Interviewer: The target is a pentacotripeptide-repeat region of a PRORP domain-containing protein from Malus baccata: MLRKDFRPECSTTDVLIQGLCDASRALEALNIMRGATIDFGFRSTEKSYENLIRGLCEDEKLEEVLKLQAKMVGKRFKPNSEVYNAFISGYMKQGNKEVAERLKIEMLDA

The starting nanobody, numbered sequentially, is: QVQLVESGGGLVQAGGSLRLSCAASGRTFSTYSMGWFRQAQGKEREFVATILALTGLTYYTNSVKGRFTISRDDATNTVYLQMNSLKPEDTAIYYCAAAERLLLFNVVSEDYYDYWGQGTQVTVSS

Here is the predicted structure of the unmutated complex.
């Protein structure tokens, strides 16, 4: 039977996003999250944003990470050490030691 | 240690334009996220716009989208707010604010901004 009106639940989408990010397929996860938001009105959880930030940094997609950060700017999201370490790693891979060092200090002062 | 000085406020008729300036001193401007807040008489101070450090990405409160533009000039350590199509509801004291935090996720909360200017008055007559 064809399911024409399927709507993914938040927890189901979060698990899929986490799995793709863990498999170094973070850009696919981002596209799925965008599609779920547009097609079904799904609102992403804090955990999905954390996984996307980590996965995109690991996949060296830092500009996508920064765009995603801007989308979270109006949300009550509090970055943890995992998120900070993802940004630190991303800037180190870019060769921007100064920003990475400031992020390390910022994480410890929190 | 960082001082912020706003200018460019004044009286303008509805439909008019103003450009606010905020000169920053004392520190490397380019590593701070910069924002504008406003406070109408008798009301709480509210978020208007921010421009993020590092990327230059911008965020606006809904009531000003399409009318206001935040920008920065790192050569002069200045942030601007271009305000077009002004309405009487835009009448307020406008404050420039700066955040040291590089990962600024809650730009609407005053608590995340470390440095504040003294404010400049904008009055829009009908």

All structures and outcomes here are computed predictions, not measurements.

If the T31Q+Y59N variant were made, would it lose grip on the target?

Designer: Yes, its grip is predicted to loosen. In the starting binder, T31 in CDR1 hydrogen-bonds to the target's R102, and Y59 in CDR2 rests against the target's V73. The variant has no reliable pose, so I can't describe its contacts or separate the two mutations.

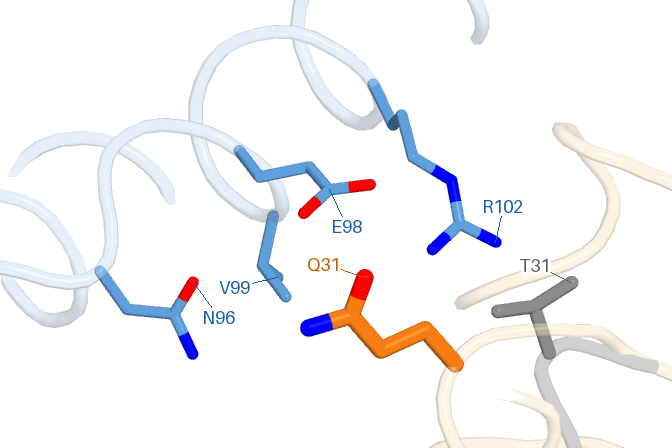
T31Q, with the old side chain gray, the new one orange, and the target's N96, E98, V99 and R102 blue. Here and below, any dashes link polar atoms that lie close in one sampled model; some don't hold up in repeat predictions, and the text doesn't count them.

Interviewer: What's the effect of R101Y+F105Y on binding?

Designer: Negative, and strongly so in the prediction. Both sit in CDR3, where R101 lies against the target's E106 and F105 against its Q69, M72, F77 and P79. The variant cannot be placed with confidence. Losing a positive charge beside a glutamate could hurt, as could adding a hydroxyl to a largely nonpolar contact.

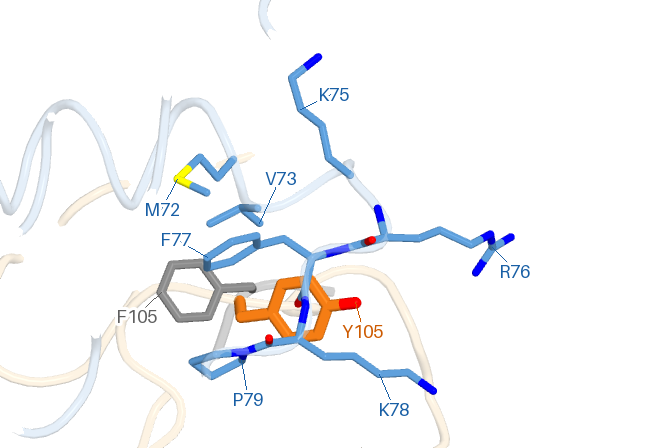
F105Y laid onto the earlier pose, near the target's M72, F77 and P79.

Interviewer: Would T55S be considered an affinity-maturing change?

Designer: Yes, it matures predicted affinity and becomes the incumbent, our best design so far. This CDR2 residue touches the target's L66 as either threonine or serine. Dropping a methyl group may ease the fit, though the contacts don't explain the gain.

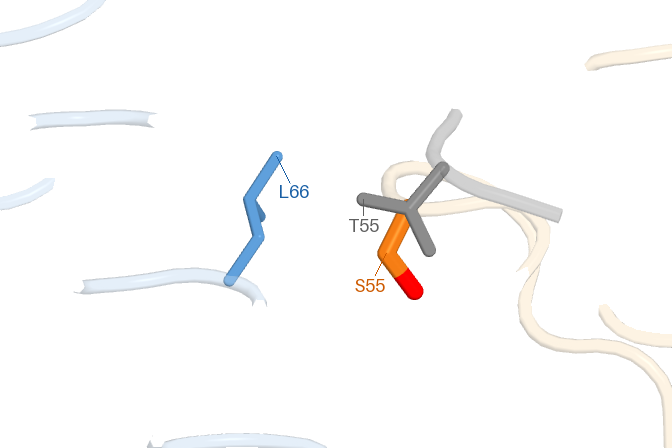
T55S beside the target's L66.

Interviewer: Would adding L102F+L104F weaken the incumbent's hold?

Designer: Yes, its predicted hold weakens greatly. In CDR3, L102 lies against the target's R102 and L103 and makes a backbone hydrogen bond to its E106, while L104 only grazes the target's Q69. No dependable pose emerges with the phenylalanines. One or both rings may be too bulky here.

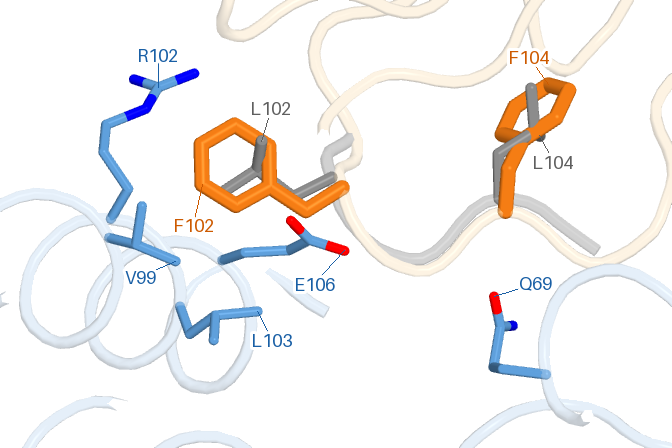
L102F+L104F with the target's Q69, R102, L103 and E106.

Interviewer: How does Y59F+L104M+V108D affect binding?

Designer: Positively, by prediction, and it becomes the incumbent. Without its hydroxyl, the binder's F59 covers the target's A70 as well as V73. M104 makes a backbone hydrogen bond to the target's Q69. In CDR3, V108 has no steady partner, but D108 forms a salt bridge with the target's R76, which the binder's N106 now hydrogen-bonds to as well.

The binder's L103 also reaches the target's Q69, while F105 loses the target's F77. Better nonpolar packing and a new charge pair could both help, but no mutation earns the credit alone.

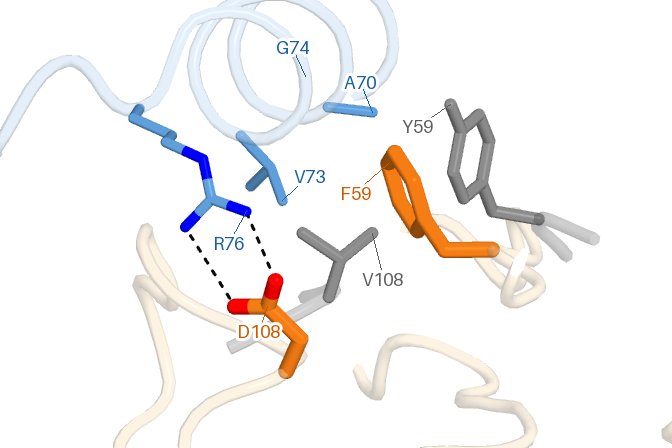
Y59F+V108D with the target's A70, V73, G74 and R76.

Interviewer: Does T31M mature affinity?

Designer: No, predicted affinity stays about flat, so the incumbent stands. The binder's T31 hydrogen-bonds to the target's R102 through both backbone and side chain. Methionine instead lies across the target's E98, V99 and R102, and the binder's L54 gains contact with that V99. The added packing seems to offset the lost bonds.

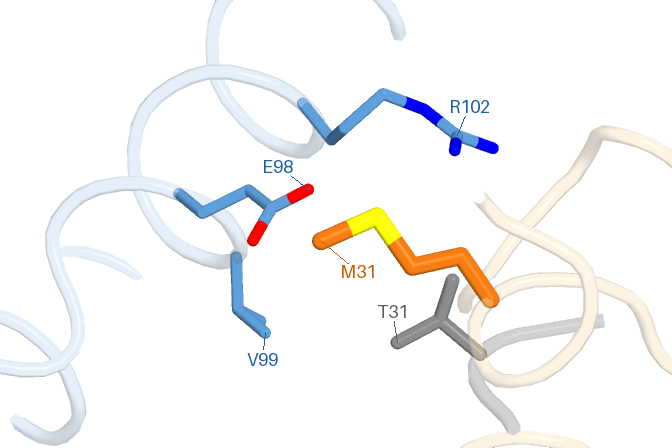
T31M beside the target's E98, V99 and R102.

Interviewer: Would the Y32W+L103W variant lose grip?

Designer: Yes, its modelled grip loosens sharply. CDR1's Y32 has no steady contact, and W32 merely brushes the target's R102. The binder's L103, in CDR3, nestles among the target's Q69, P79, Y84, F87 and L103. Tryptophan reaches the target's M72 and V83 but leaves its L103, and the binder's M104 loses its bond to Q69. The large ring may distort the fit, though W32 could contribute too.

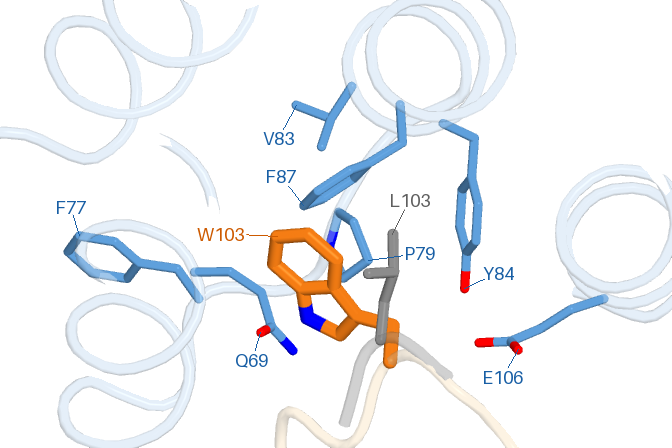
L103W among the target's Q69, P79, V83, Y84 and F87.

Interviewer: What does L54I do to binding?

Designer: Negative, in the prediction. Leucine at this CDR2 position contacts the target's L66 and Y91, whereas isoleucine meets its V99. The binder's F105 picks up contacts, but T31 and E100 lose hydrogen bonds to the target's R102. The side chains are equally greasy, so branching closer to the backbone probably makes the difference.

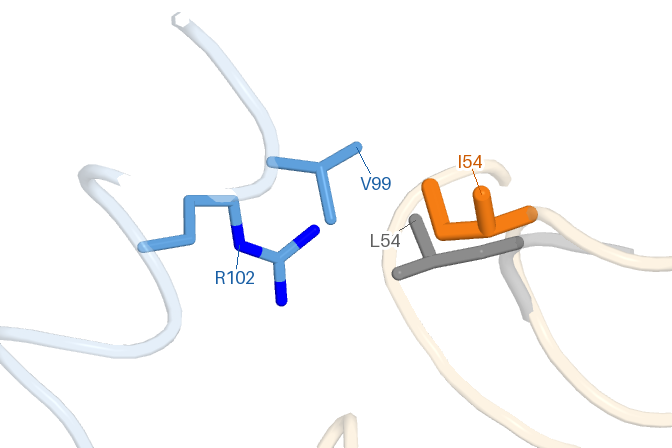
L54I near the target's V99 and R102, with the old binder laid onto the new pose.

Interviewer: Is T28H+Y32W+S55L an affinity-maturing change?

Designer: No, it erodes predicted affinity severely. CDR1 positions 28 and 32 have no steady partner before or after. L55 reaches the target's E63 as well as L66, but the pose shifts and the binder's T31 loses its hydrogen bonds to the target's R102. Bulk at 55 may displace the binder, although I can't exclude the other mutations.

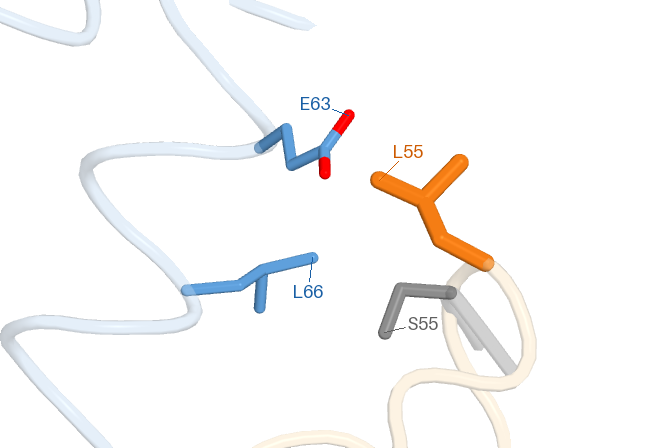
S55L beside the target's E63 and L66, with the old binder laid onto the new pose.

Interviewer: Would R101Y on its own loosen the grip?

Designer: Yes, the predicted grip is far looser. The incumbent's R101 hydrogen-bonds to the target's Y84 and lies against its E106, while tyrosine leaves the pose uncertain. A flexible, positive side chain seems to suit that acidic neighbor better than a rigid ring. This mutation could also account for round two's result without any harm from F105Y.

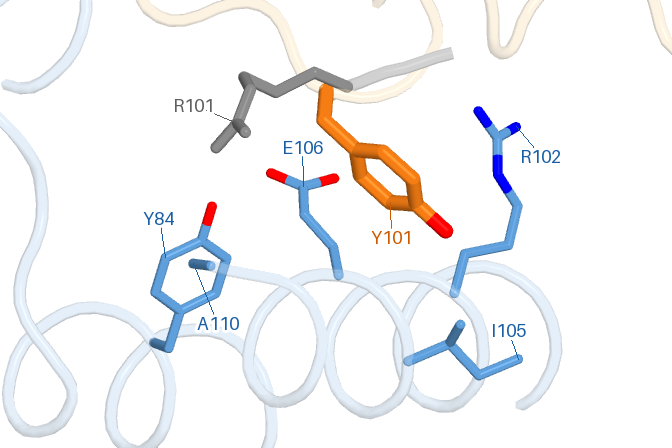
R101Y laid onto the earlier pose, near the target's Y84, R102 and E106.

Interviewer: What's the effect of S55M+L57M?

Designer: Negative for computed binding. M55 adds the target's E63 to its L66 contact. Nearby in CDR2, L57 sits on the target's A70, while M57 moves to E63, L66 and K67. Touching more residues needn't mean fitting better, and these long, nonpolar chains may be poorly matched to a partly charged surface.

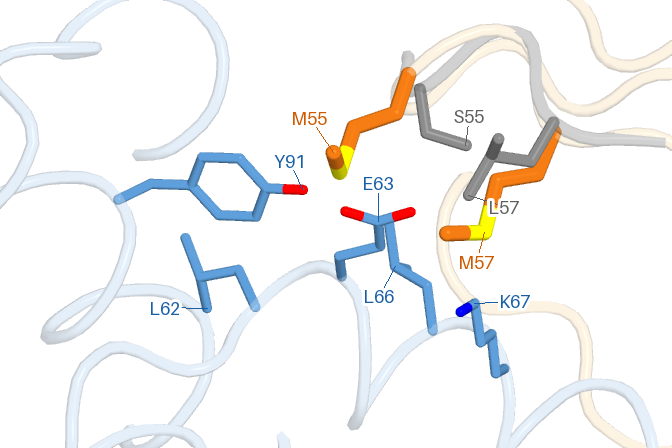
S55M+L57M near the target's E63, L66 and K67, with the old binder laid onto the new pose.

Interviewer: Would N106S count as affinity maturation?

Designer: No, predicted affinity is essentially unchanged. Serine at this CDR3 position keeps asparagine's hydrogen bond to the target's R76, though the binder's V107 loses touch with the target's V73. Either small polar side chain appears adequate, and the incumbent keeps N106.

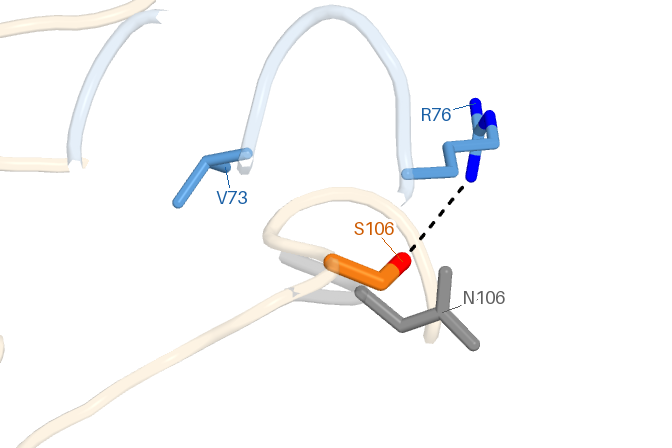
N106S beside the target's V73 and R76.

Interviewer: If T28P were made, would the binder lose grip?

Designer: No, its grip is expected to stay about the same. Neither threonine nor proline at this CDR1 position steadily contacts the target, which probably explains the tolerance. The incumbent is unchanged.

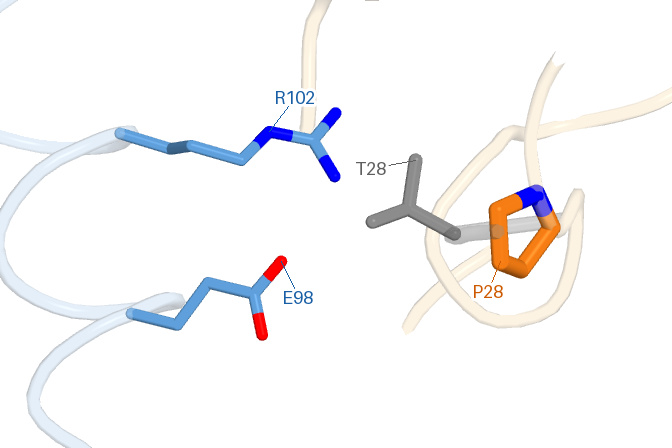
T28P with the target's E98 and R102.

Interviewer: And the effect of F59N+L103S?

Designer: Negative, as modelled. N59 trades packing on the target's A70 and V73 for a hydrogen bond to the A70 backbone. S103 hydrogen-bonds to the target's Y84 and E106 and still touches F87, but gives up the target's Q69, P79 and L103. The pose shifts, and the binder's R101 and N106 lose their bonds to the target's Y84 and R76. The new polar contacts apparently don't repay the lost nonpolar ones.

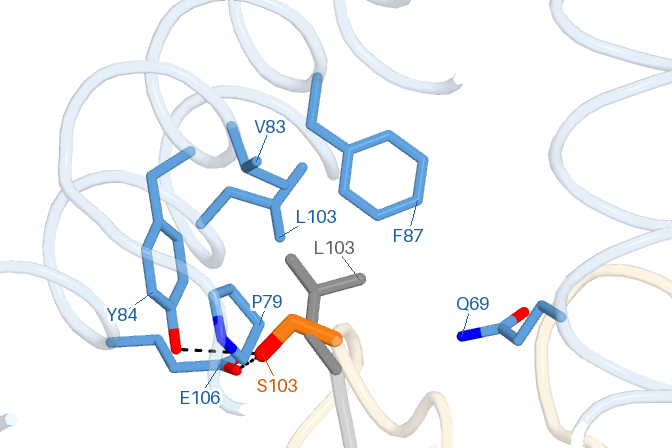
L103S among the target's Y84, F87, L103 and E106.

Interviewer: Does L52M+F59Q+E100D mature affinity?

Designer: No, it erodes predicted affinity. In CDR2, M52 settles on the target's A70, which leucine only skims, but Q59 hardly reaches the A70 and V73 that phenylalanine covers. In CDR3, D100 makes a salt bridge to the target's R102 in place of E100's backbone hydrogen bond. I suspect the lost ring, since every variant with a polar amide at 59 fares worse, but none tests it alone.

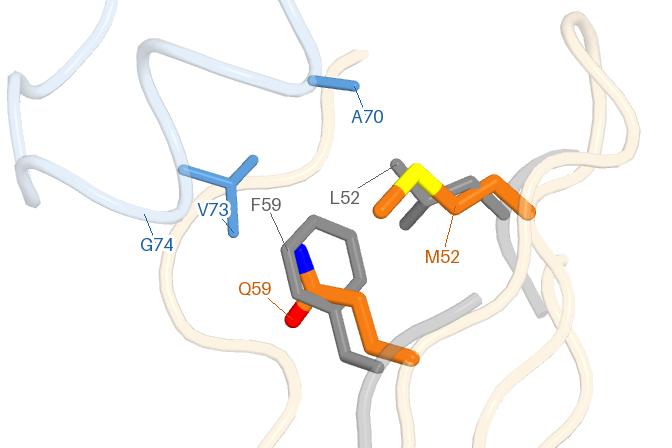
F59Q+L52M with the target's A70, V73 and G74.

Interviewer: Would L54F cost the binder grip?

Designer: Yes, its predicted grip slackens. Like isoleucine, phenylalanine leaves the target's L66 and Y91 for V99. The pose shifts, and although the binder's L57 and F105 find new partners, its N106 loses the hydrogen bond to the target's R76. Both replacements suggest that this spot needs leucine's particular shape.

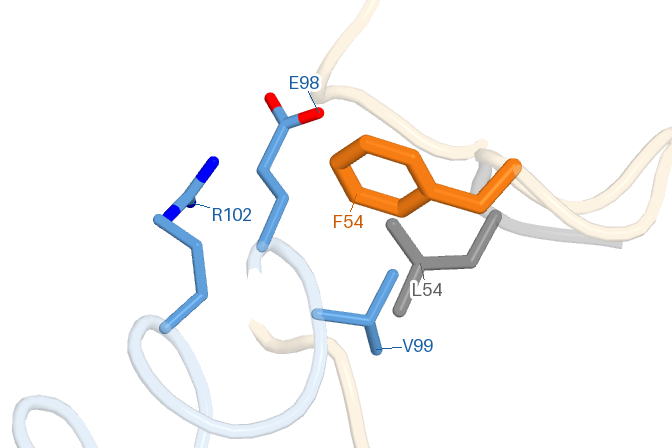
L54F near the target's E98, V99 and R102, with the old binder laid onto the new pose.

Interviewer: What does L57A+F105P do to binding?

Designer: The predicted effect is positive, making this the incumbent. A57 retains only a faint contact with the target's A70. The binder's F105 lies on the target's K78 and P79, whereas P105 meets V73, R76 and K78. The binder's L52, F59 and M104 gain contact with the target's V73, G74 and K78, respectively.

There are losses too, including the binder's hydrogen bonds from R101 to the target's Y84 and from M104 to its Q69. Smaller side chains may let the loops settle closer, and proline may stiffen CDR3, but I can't divide the credit.

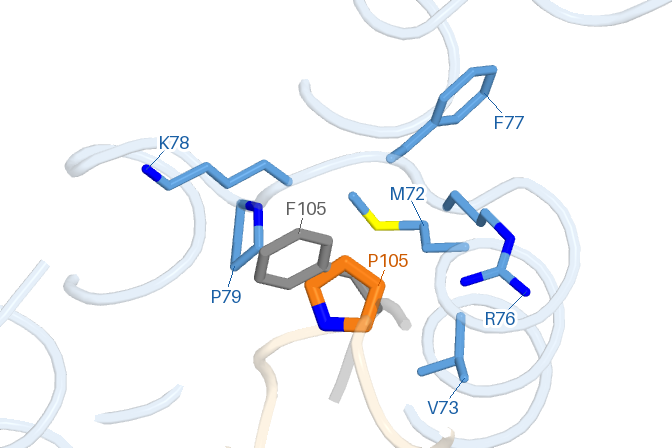
F105P beside the target's V73, R76, K78 and P79.

Interviewer: Is L102M affinity-maturing?

Designer: No, computed affinity stays roughly level, and the incumbent remains. Methionine keeps the packing on the target's R102 and L103 and the backbone bond to its E106, while adding V99. A flexible nonpolar chain seems to do leucine's job equally well.

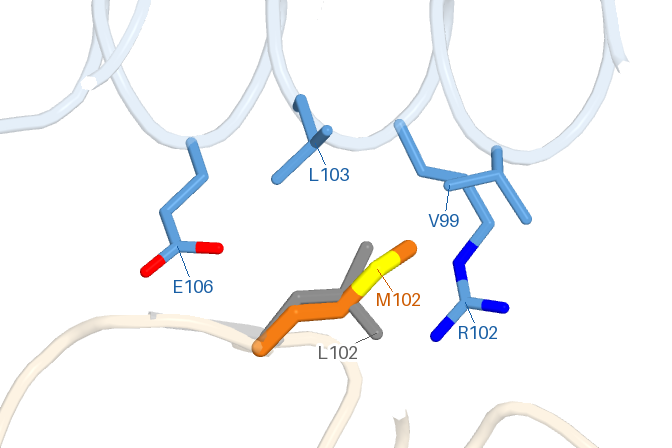
L102M with the target's V99, R102, L103 and E106.

Interviewer: Would the L103E+V107L variant lose grip?

Designer: Yes, its grip is predicted to loosen a great deal. CDR3 position 107 touches the target's V73 either way. E103 hydrogen-bonds to the target's Q69, but loses the target's L103 and puts a charge against its Y84 and F87. The binder's R101 gains a salt bridge to the target's E106, while M104 loses its backbone bond to that residue and its packing on K78 and P79. Burying a carboxylate is the likelier cost, though it isn't isolated.

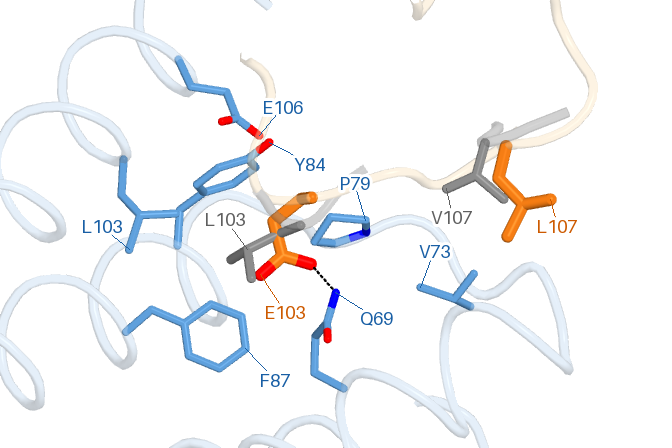
L103E+V107L with the target's Q69, V73, Y84, F87 and L103.

Interviewer: Which design comes out best overall?

Designer: The round seventeen incumbent, carrying T55S+L57A+Y59F+L104M+F105P+V108D. It has a confidently modelled interface and is predicted to bind far better than the start: QVQLVESGGGLVQAGGSLRLSCAASGRTFSTYSMGWFRQAQGKEREFVATILALSGATFYTNSVKGRFTISRDDATNTVYLQMNSLKPEDTAIYYCAAAERLLMPNVDSEDYYDYWGQGTQVTVSS

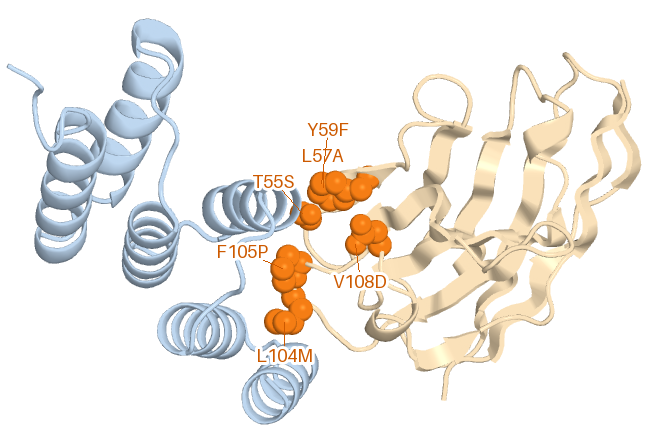
The final complex, with the target pale blue, the binder pale orange, and side chains that differ from the start as orange spheres.

Interviewer: So what does this target want from a binder?

Designer: The predictions favor a CDR3 with medium-sized nonpolar side chains at its center: leucine or methionine at 102, leucine at 103 against the target's Y84, F87 and L103, and methionine at 104. The backbone of that stretch hydrogen-bonds to the target's E106. Around it, they favor complementary charges, with the binder's R101 beside the target's E106, and its E100 and D108 paired with the target's R102 and R76.

In CDR2, they favor leucine at 54 against the target's L66 and Y91, and small residues at 55 and 57. The binder's F59, P105 and V107 together cover the target's V73. Positions 28, 31 and 106 tolerate some change.

The clearest things to avoid are tyrosine at 101 and isoleucine or phenylalanine at 54. With less certainty, because they come in combinations, the predictions also disfavor large rings at 102 through 104, long side chains at 55, amides at 59, and polar or charged residues at 103.